The starting design is an 86-residue helical minibinder set against a bacterial peptidyl-prolyl cis-trans isomerase. All structures and binding outcomes here are computational predictions, and none has been measured.

Target: MVIVLIGLTAINENLSKKSETGHKHEEDQPAQAAEQPKDINRVPKKIDGKTVKLPSGLEYVDVNAGKGEKPKSGDIVVVHYTGWLTDGTQFDSSVGKDAFKFALGRGEVIKGWDEGLASMKVGGKRNLFIPAKLGYGAEGSGPIPPNAPLVFEVELLGIESSK

Starting design: DEELRRRARRVEFDFMMSFASVELQARQSDDPEAVVEKAKRQAREMLNKLLEKAESPEEAEAVVEMEKEMIRQLRELLERIEEAAQ

This is the structural model for those sequences.
Amino acid sequence: MVIVLIGLTAINENLSKKSETGHKHEEDQPAQAAEQPKDINRVPKKIDGKTVKLPSGLEYVDVNAGKGEKPKSGDIVVVHYTGWLTDGTQFDSSVGKDAFKFALGRGEVIKGWDEGLASMKVGGKRNLFIPAKLGYGAEGSGPIPPNAPLVFEVELLGIESSK
Amino acid sequence: DEELRRRARRVEFDFMMSFASVELQARQSDDPEAVVEKAKRQAREMLNKLLEKAESPEEAEAVVEMEKEMIRQLRELLERIEEAAQ
Repeated sequence: MVIVLIGLTAINENLSKKSETGHKHEEDQPAQAAEQPKDINRVPKKIDGKTVKLPSGLEYVDVNAGKGEKPKSGDIVVVHYTGWLTDGTQFDSSVGKDAFKFALGRGEVIKGWDEGLASMKVGGKRNLFIPAKLGYGAEGSGPIPPNAPLVFEVELLGIESSK
Repeated sequence: DEELRRRARRVEFDFMMSFASVELQARQSDDPEAVVEKAKRQAREMLNKLLEKAESPEEAEAVVEMEKEMIRQLRELLERIEEAAQ
């Protein structure tokens, strides 16, 4: 996915410092996968007895609890993710591309992510069931419609200490 | 300004979350250019709000560069879709 590299370039006046990756990502996505019909069976589902429900309305299921370090608020976390609408539309994924990095708990991402990753451990994989109020709310965001619940599978790959 | 940097990272996140969906919509549309132009307009609106919060010429320039990069990514997306249609 080409978008992943845009994340630092517009604010990072030192693009030359990080231009040494030397590879392109826009050709990695299979064409057939990009045109796949909606498939509700591929969207992660809540599991009675395993789904954790938080007071905020966020719910999650741990696919793998992880064995590593638990991040602190403000840590730079490194993740892979896949996101779906509840109708089966996969709207983004970092899998097979560069991992995504952000400062946890700082509002750099939607509220459901900041809350949902806070209790993960490195090596963990978690399905997040995010009500619209913890996502993009009544306004939506671009192609994410108003009042859309979101489903994510997130894998916490690591923590970087460059705060 | 740390608050401006935080807001800018959030705009980048939101743009990233929407980009694959824009790509899917454009590939399925009878008018991919219209889909991409709408996405460009939305990106500009987000960045104009961010620009209003810039407190220095350096911050304003960073936001302008961010806009240019987002528009460039969307232009390249349209080009790839149009080349695939040939």

Helix 1 forms most of the interface. Its F13, M16, M17 and A20 face a hydrophobic pocket lined by target Y81, F91, F100, V109, I110, W113 and F152. Around them, binder R9 forms a salt bridge with target E108, R10 hydrogen-bonds to the target V109 backbone, and D14 hydrogen-bonds to target Y136. Binder S18, S21 and V22 meet target P143, while helices 1 and 3 both touch the target's N-terminal segment. Each step mutates the best design so far, called the parent.

## Step 1: F19Y

Variant F19Y is predicted to preserve affinity. The pose shifts, and the ring leaves target M1 and I3 for target L15, which binder F15 also reaches. One hydrophobic contact appears to substitute for another, and the parent stays.

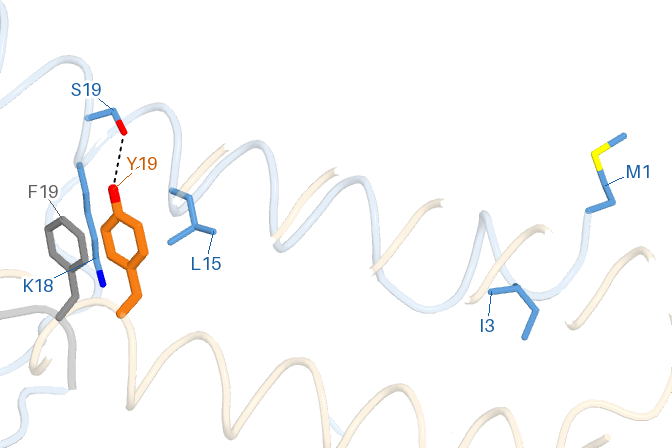
F19Y near target M1, I3 and L15, with the old side chain gray, the new one orange and target residues blue. Each close-up shows one of several predicted models, with close polar atoms joined by dashes; the text follows the consensus of the predictions, so the two can differ.

## Step 2: F13I/D14E/F19H

Relative to the parent, F13I/D14E/F19H is predicted to bind worse. It has no reliable pose, so its contacts are unknown. Isoleucine may underfill the space F13 occupies, and the longer glutamate may misalign the bond to target Y136, but neither effect can be separated from F19H.

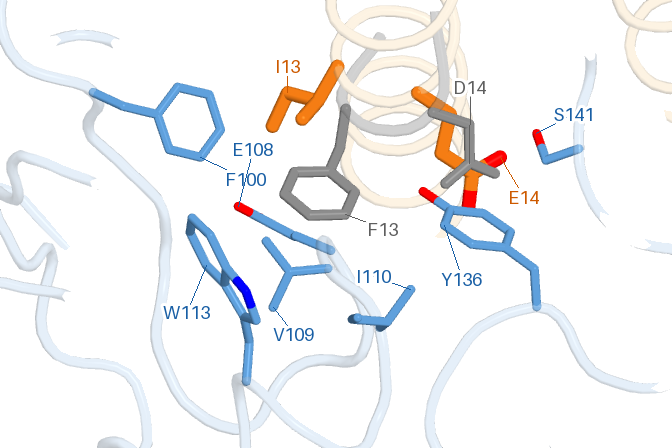
F13I and D14E laid onto the parent's pose, with target F100, W113 and Y136.

## Step 3: R5E/F19Y/A20N

Against the target, R5E/F19Y/A20N is predicted to perform better than the parent, and replaces it. Where A20 lay against target F91, N20 hydrogen-bonds to target D92. In the shifted pose, binder S21 gains packing and a backbone hydrogen bond with target F91. E5 gives up target I11, and Y19 again finds target L15. Since F19Y alone is predicted to be neutral, the new bonds around position 20 are a plausible, though unisolated, cause.

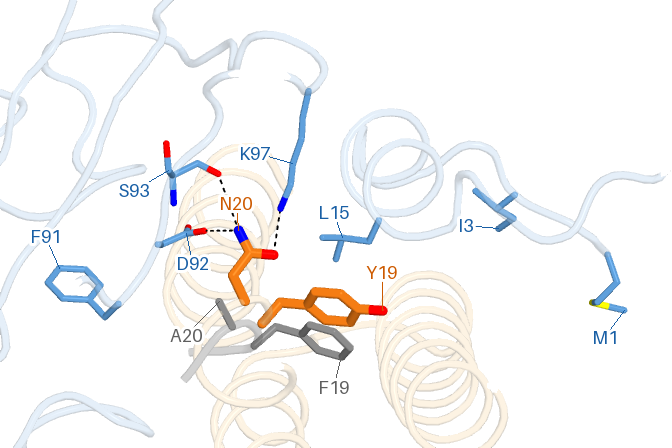
A20N and F19Y with target L15, F91 and D92.

## Step 4: M17E

Variant M17E is predicted to lower affinity sharply. The parent's methionine nestles among target Y81, W113 and F152. The variant cannot be placed with confidence, but burying a carboxylate among these aromatic rings would likely carry a heavy desolvation cost.

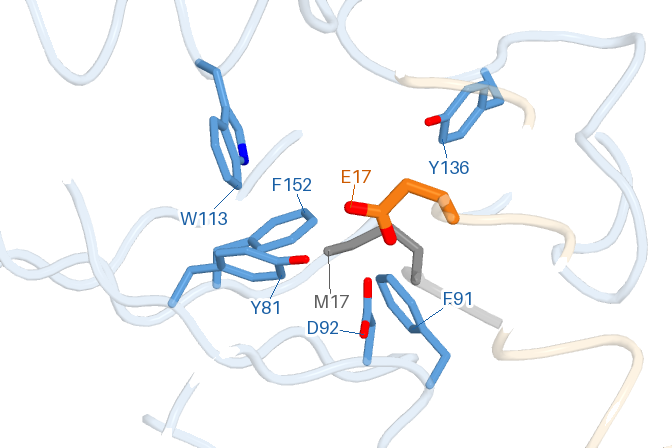
M17E with target Y81, W113 and F152.

## Step 5: A8K/R9K/M17V

Relative to the parent, A8K/R9K/M17V is expected to bind worse. V17 meets target F91 but loses methionine's aromatic partners. K9 stays against target E108 without arginine's salt bridge or its bond to the target K101 backbone, and K8 only grazes target M1. The pose moves, bringing binder M16 onto target L8 and Y19 off target L15. The losses at either 9 or 17 could be responsible.

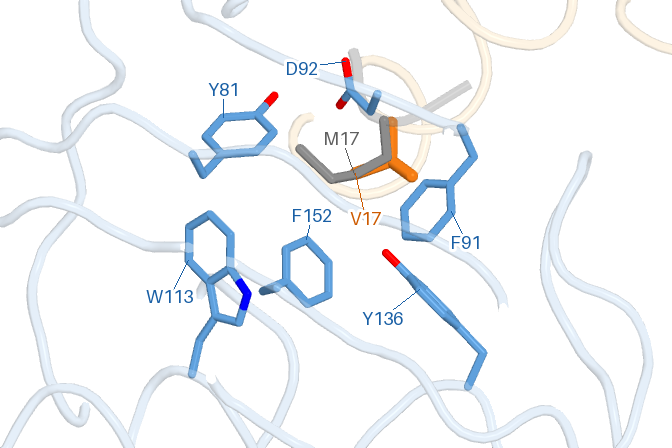
M17V with target Y81, F91, W113 and F152.

## Step 6: S21E/R27E/A62P/E69D

The S21E/R27E/A62P/E69D variant is predicted to perform worse than the parent. As the pose shifts, E21 lies against target G142 and P143, abandoning target F91, and binder Y19 loses target L15. The other new residues make no lasting contact, although proline may also distort helix 3.

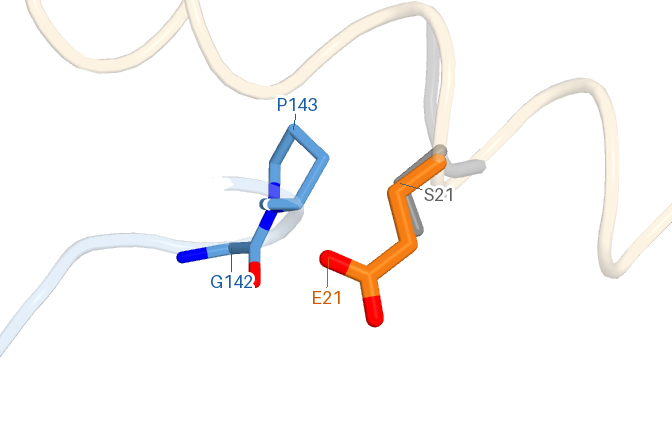
S21E beside target G142 and P143, with the old binder laid onto the new pose.

## Step 7: E5R/N20L/Q42R

Variant E5R/N20L/Q42R is computed to lower affinity greatly. Leucine cannot make asparagine's hydrogen bond to target D92, and binder S21 loses its hold on target F91. Both arginines merely brush the target. This supports a polar residue at 20 without isolating its effect.

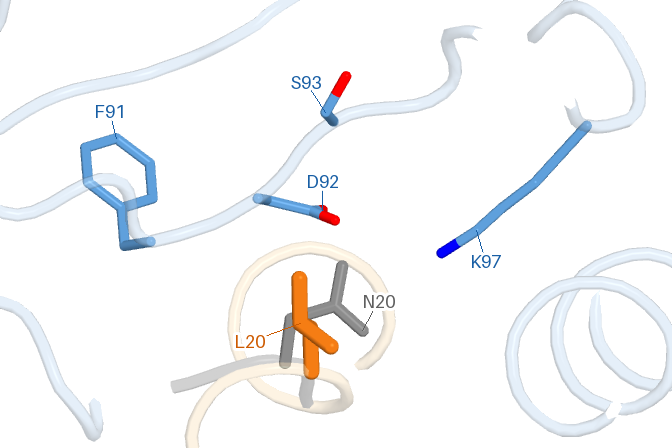
N20L with target F91 and D92.

## Step 8: S21L

Relative to the parent, S21L is predicted to bind far better, and it is carried forward. Leucine keeps target F91 and P143 and extends to target I144. Serine's backbone hydrogen bond disappears, so covering this nonpolar patch seems to be worth considerably more than that bond.

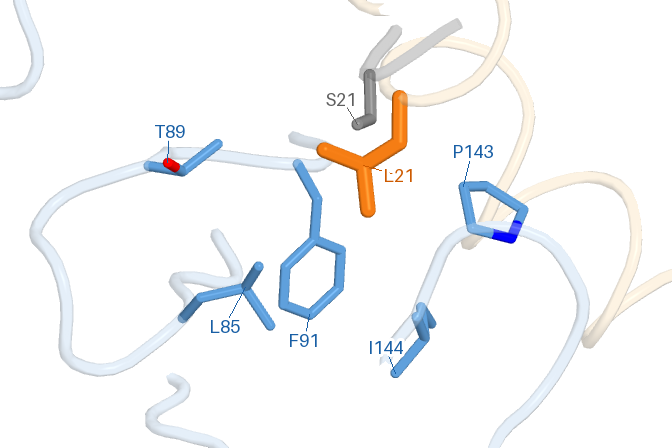
S21L with target L85, F91, P143 and I144.

## Step 9: M17I/L21V/E69F

Against the target, M17I/L21V/E69F is expected to perform far worse than the parent. I17 exchanges target Y81 for I144, which the shorter V21 no longer reaches. Both are β-branched, a shape that may suit neither the helix nor the pocket. New contacts, including those of F69 with target I11, N12 and L15, do not compensate.

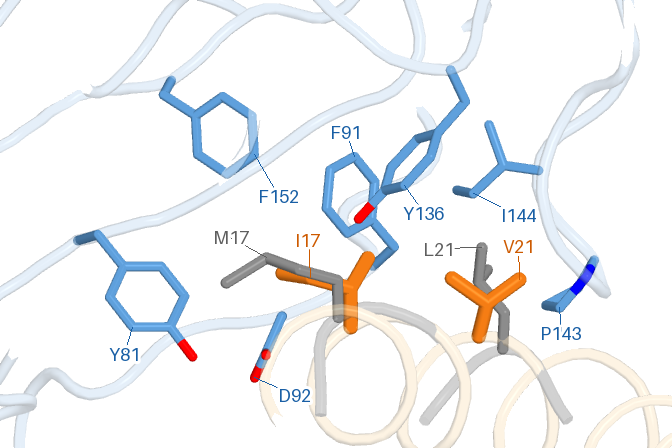
M17I and L21V with target Y81, F91, I144 and F152.

## Step 10: A8V/R10M/R72L

Variant A8V/R10M/R72L is predicted to be strongly affinity-lowering. M10 still rests on target V109 and I110 but loses the backbone hydrogen bond and its contact with target E108. V8 gains target I3, and L72 drops only a marginal contact, making the missing guanidinium at 10 the likeliest cause.

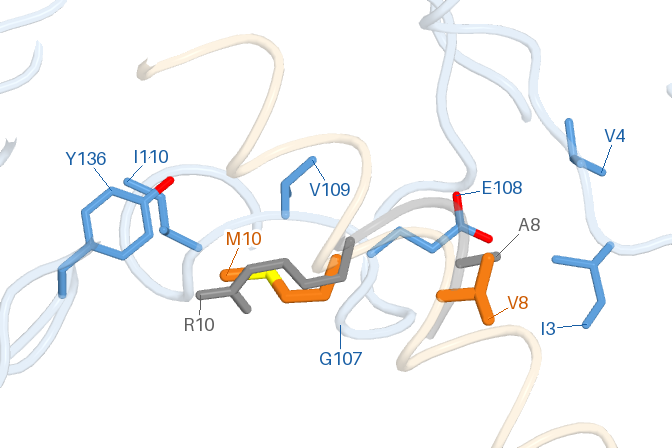
R10M and A8V with target I3, E108, V109 and I110.

## Step 11: R6Y/R9Y/E65W/M66F

Relative to the parent, R6Y/R9Y/E65W/M66F is modelled as binding worse. Y9 touches target E108 but cannot form a salt bridge, and Y6 has a looser contact with target R106. W65 picks up target V4, while F66 finds no stable partner. The aromatic bulk apparently fails to repay the lost charge pair.

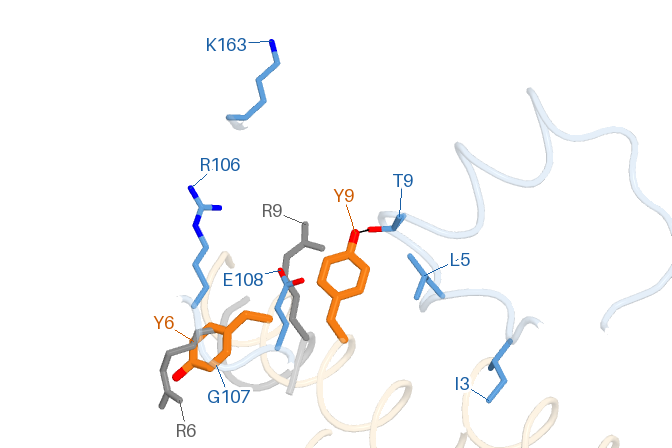
R9Y and R6Y with target R106, G107 and E108.

## Step 12: E12L/F13Y/F15E

The E12L/F13Y/F15E variant is predicted to perform much worse than the parent. L12 keeps target I11 but loses target G7, and E15 leaves target I11, although binder M16 gains a backbone bond to target K18. Y13 retains all of phenylalanine's partners. The contacts alone hardly explain so large a drop; a hydroxyl buried in the nonpolar pocket may contribute.

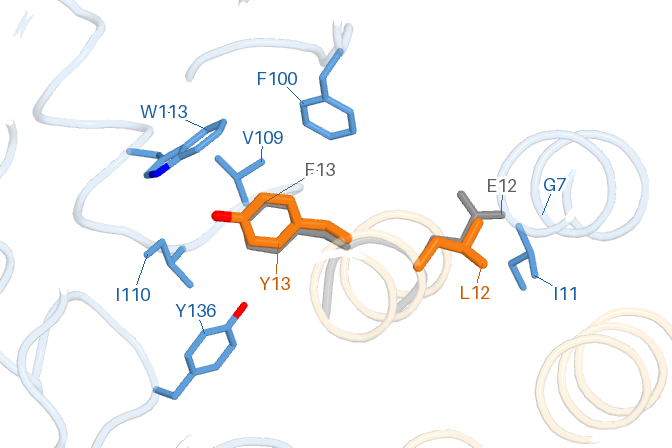
F13Y and E12L with target I11, F100, I110 and W113.

## Step 13: A8M/R9H/E12A/M16R

Variant A8M/R9H/E12A/M16R is predicted to enhance affinity and becomes the parent. R16 keeps target F100, adds packing on target I11 and Y81, hydrogen-bonds to that tyrosine and forms a salt bridge with target D92. Arginine's nonpolar stem and charged tip seem well matched to this mixed site. H9 trades the salt bridge with target E108 for hydrogen bonds to it and to the target V4 backbone. M8 settles on target M1 and V4, A12 on target L8, and helix 3 gains contacts too. No single mutation can take the credit.

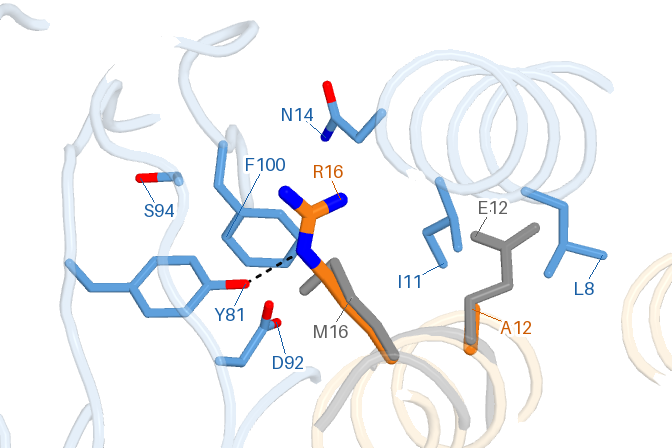
M16R and E12A with target L8, Y81, D92 and F100.

## Step 14: D1S/L24M/D30G

Relative to the parent, D1S/L24M/D30G is expected to bind about the same, and is not kept. Binder loop positions 1 and 30 have no persistent target contact, and M24, like leucine, only skims the surface around target T89.

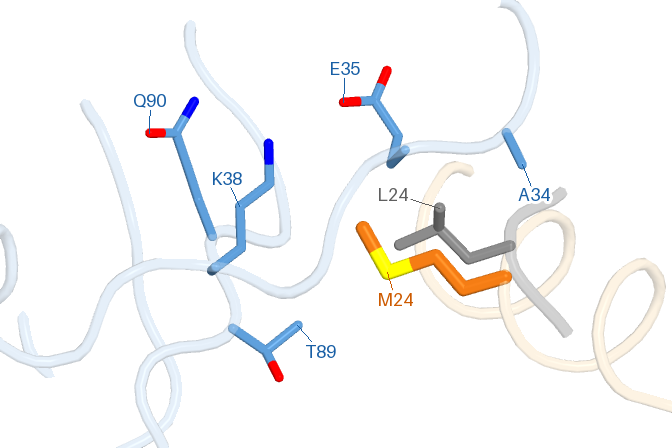
L24M with target T89 and Q90.

## Step 15: K53R

Against the target, K53R is predicted to perform on par with the parent, which stays. The swap conserves charge on helix 2, where neither side chain engages the target.

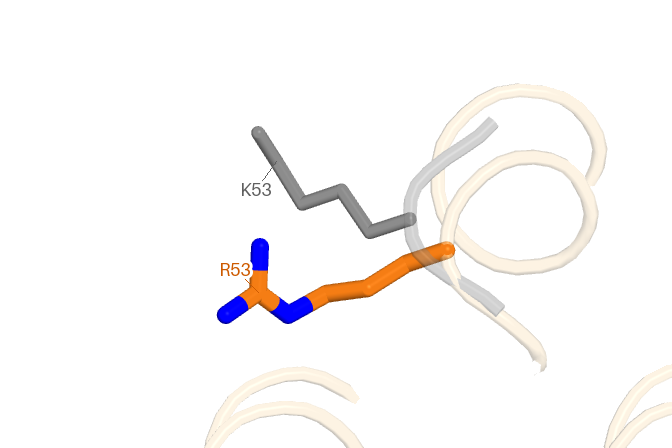
K53R, with no target residue close enough to draw.

## Step 16: F13N/E23A/R72Y

Variant F13N/E23A/R72Y is computed to lower affinity. N13 keeps target F100 and bonds to the target E108 backbone, but loses target V109, I110 and W113. Binder D14 and R16 lose their polar links to target Y136 and D92, and Y72 lacks arginine's bond to target N12. A23 gives up little. Binder M17 spreads onto target F100 and W113, perhaps partly filling the vacated space.

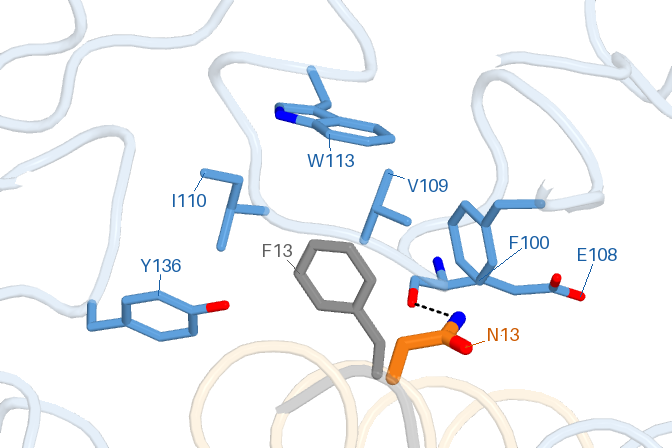
F13N with target F100, E108, I110 and W113.

## The resulting design

The best design comes from step 13 and carries R5E/A8M/R9H/E12A/M16R/F19Y/A20N/S21L. It is predicted to bind far better than the start, with a confidently modelled interface.

Final design: DEELERRMHRVAFDFRMSYNLVELQARQSDDPEAVVEKAKRQAREMLNKLLEKAESPEEAEAVVEMEKEMIRQLRELLERIEEAAQ

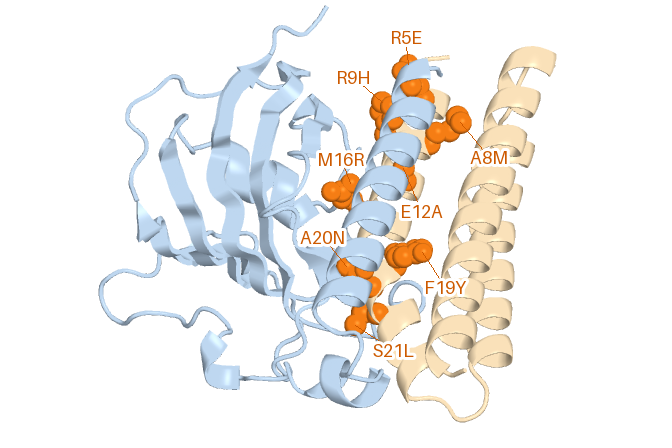
The final complex, with the target pale blue, the binder pale orange and side chains that differ from the start as orange spheres.

## What the target wants

The predictions favor a helix that presents a hydrophobic stripe of F13, M17 and L21 to the target's aromatic pocket and the adjoining P143 and I144. Single mutations support leucine over serine at 21 and methionine over glutamate at 17; the other preferences are inferred from combined mutations.

Around that stripe, they favor polar side chains with specific partners: binder R10 for the target V109 backbone, D14 for target Y136, R16 and N20 for target D92, and arginine or histidine at 9 for target E108. Binder M8, A12 and helix 3 add packing on the target's N-terminal segment, though contacts there vary between models and deserve less trust.

Variants fare worse in the predictions when they include negative charge or β-branching at binder positions 17 or 21, a replacement for F13, a nonpolar residue at 10 or 20, or proline in helix 3. The peripheral changes tried at 1, 24, 30 and 53 make little predicted difference.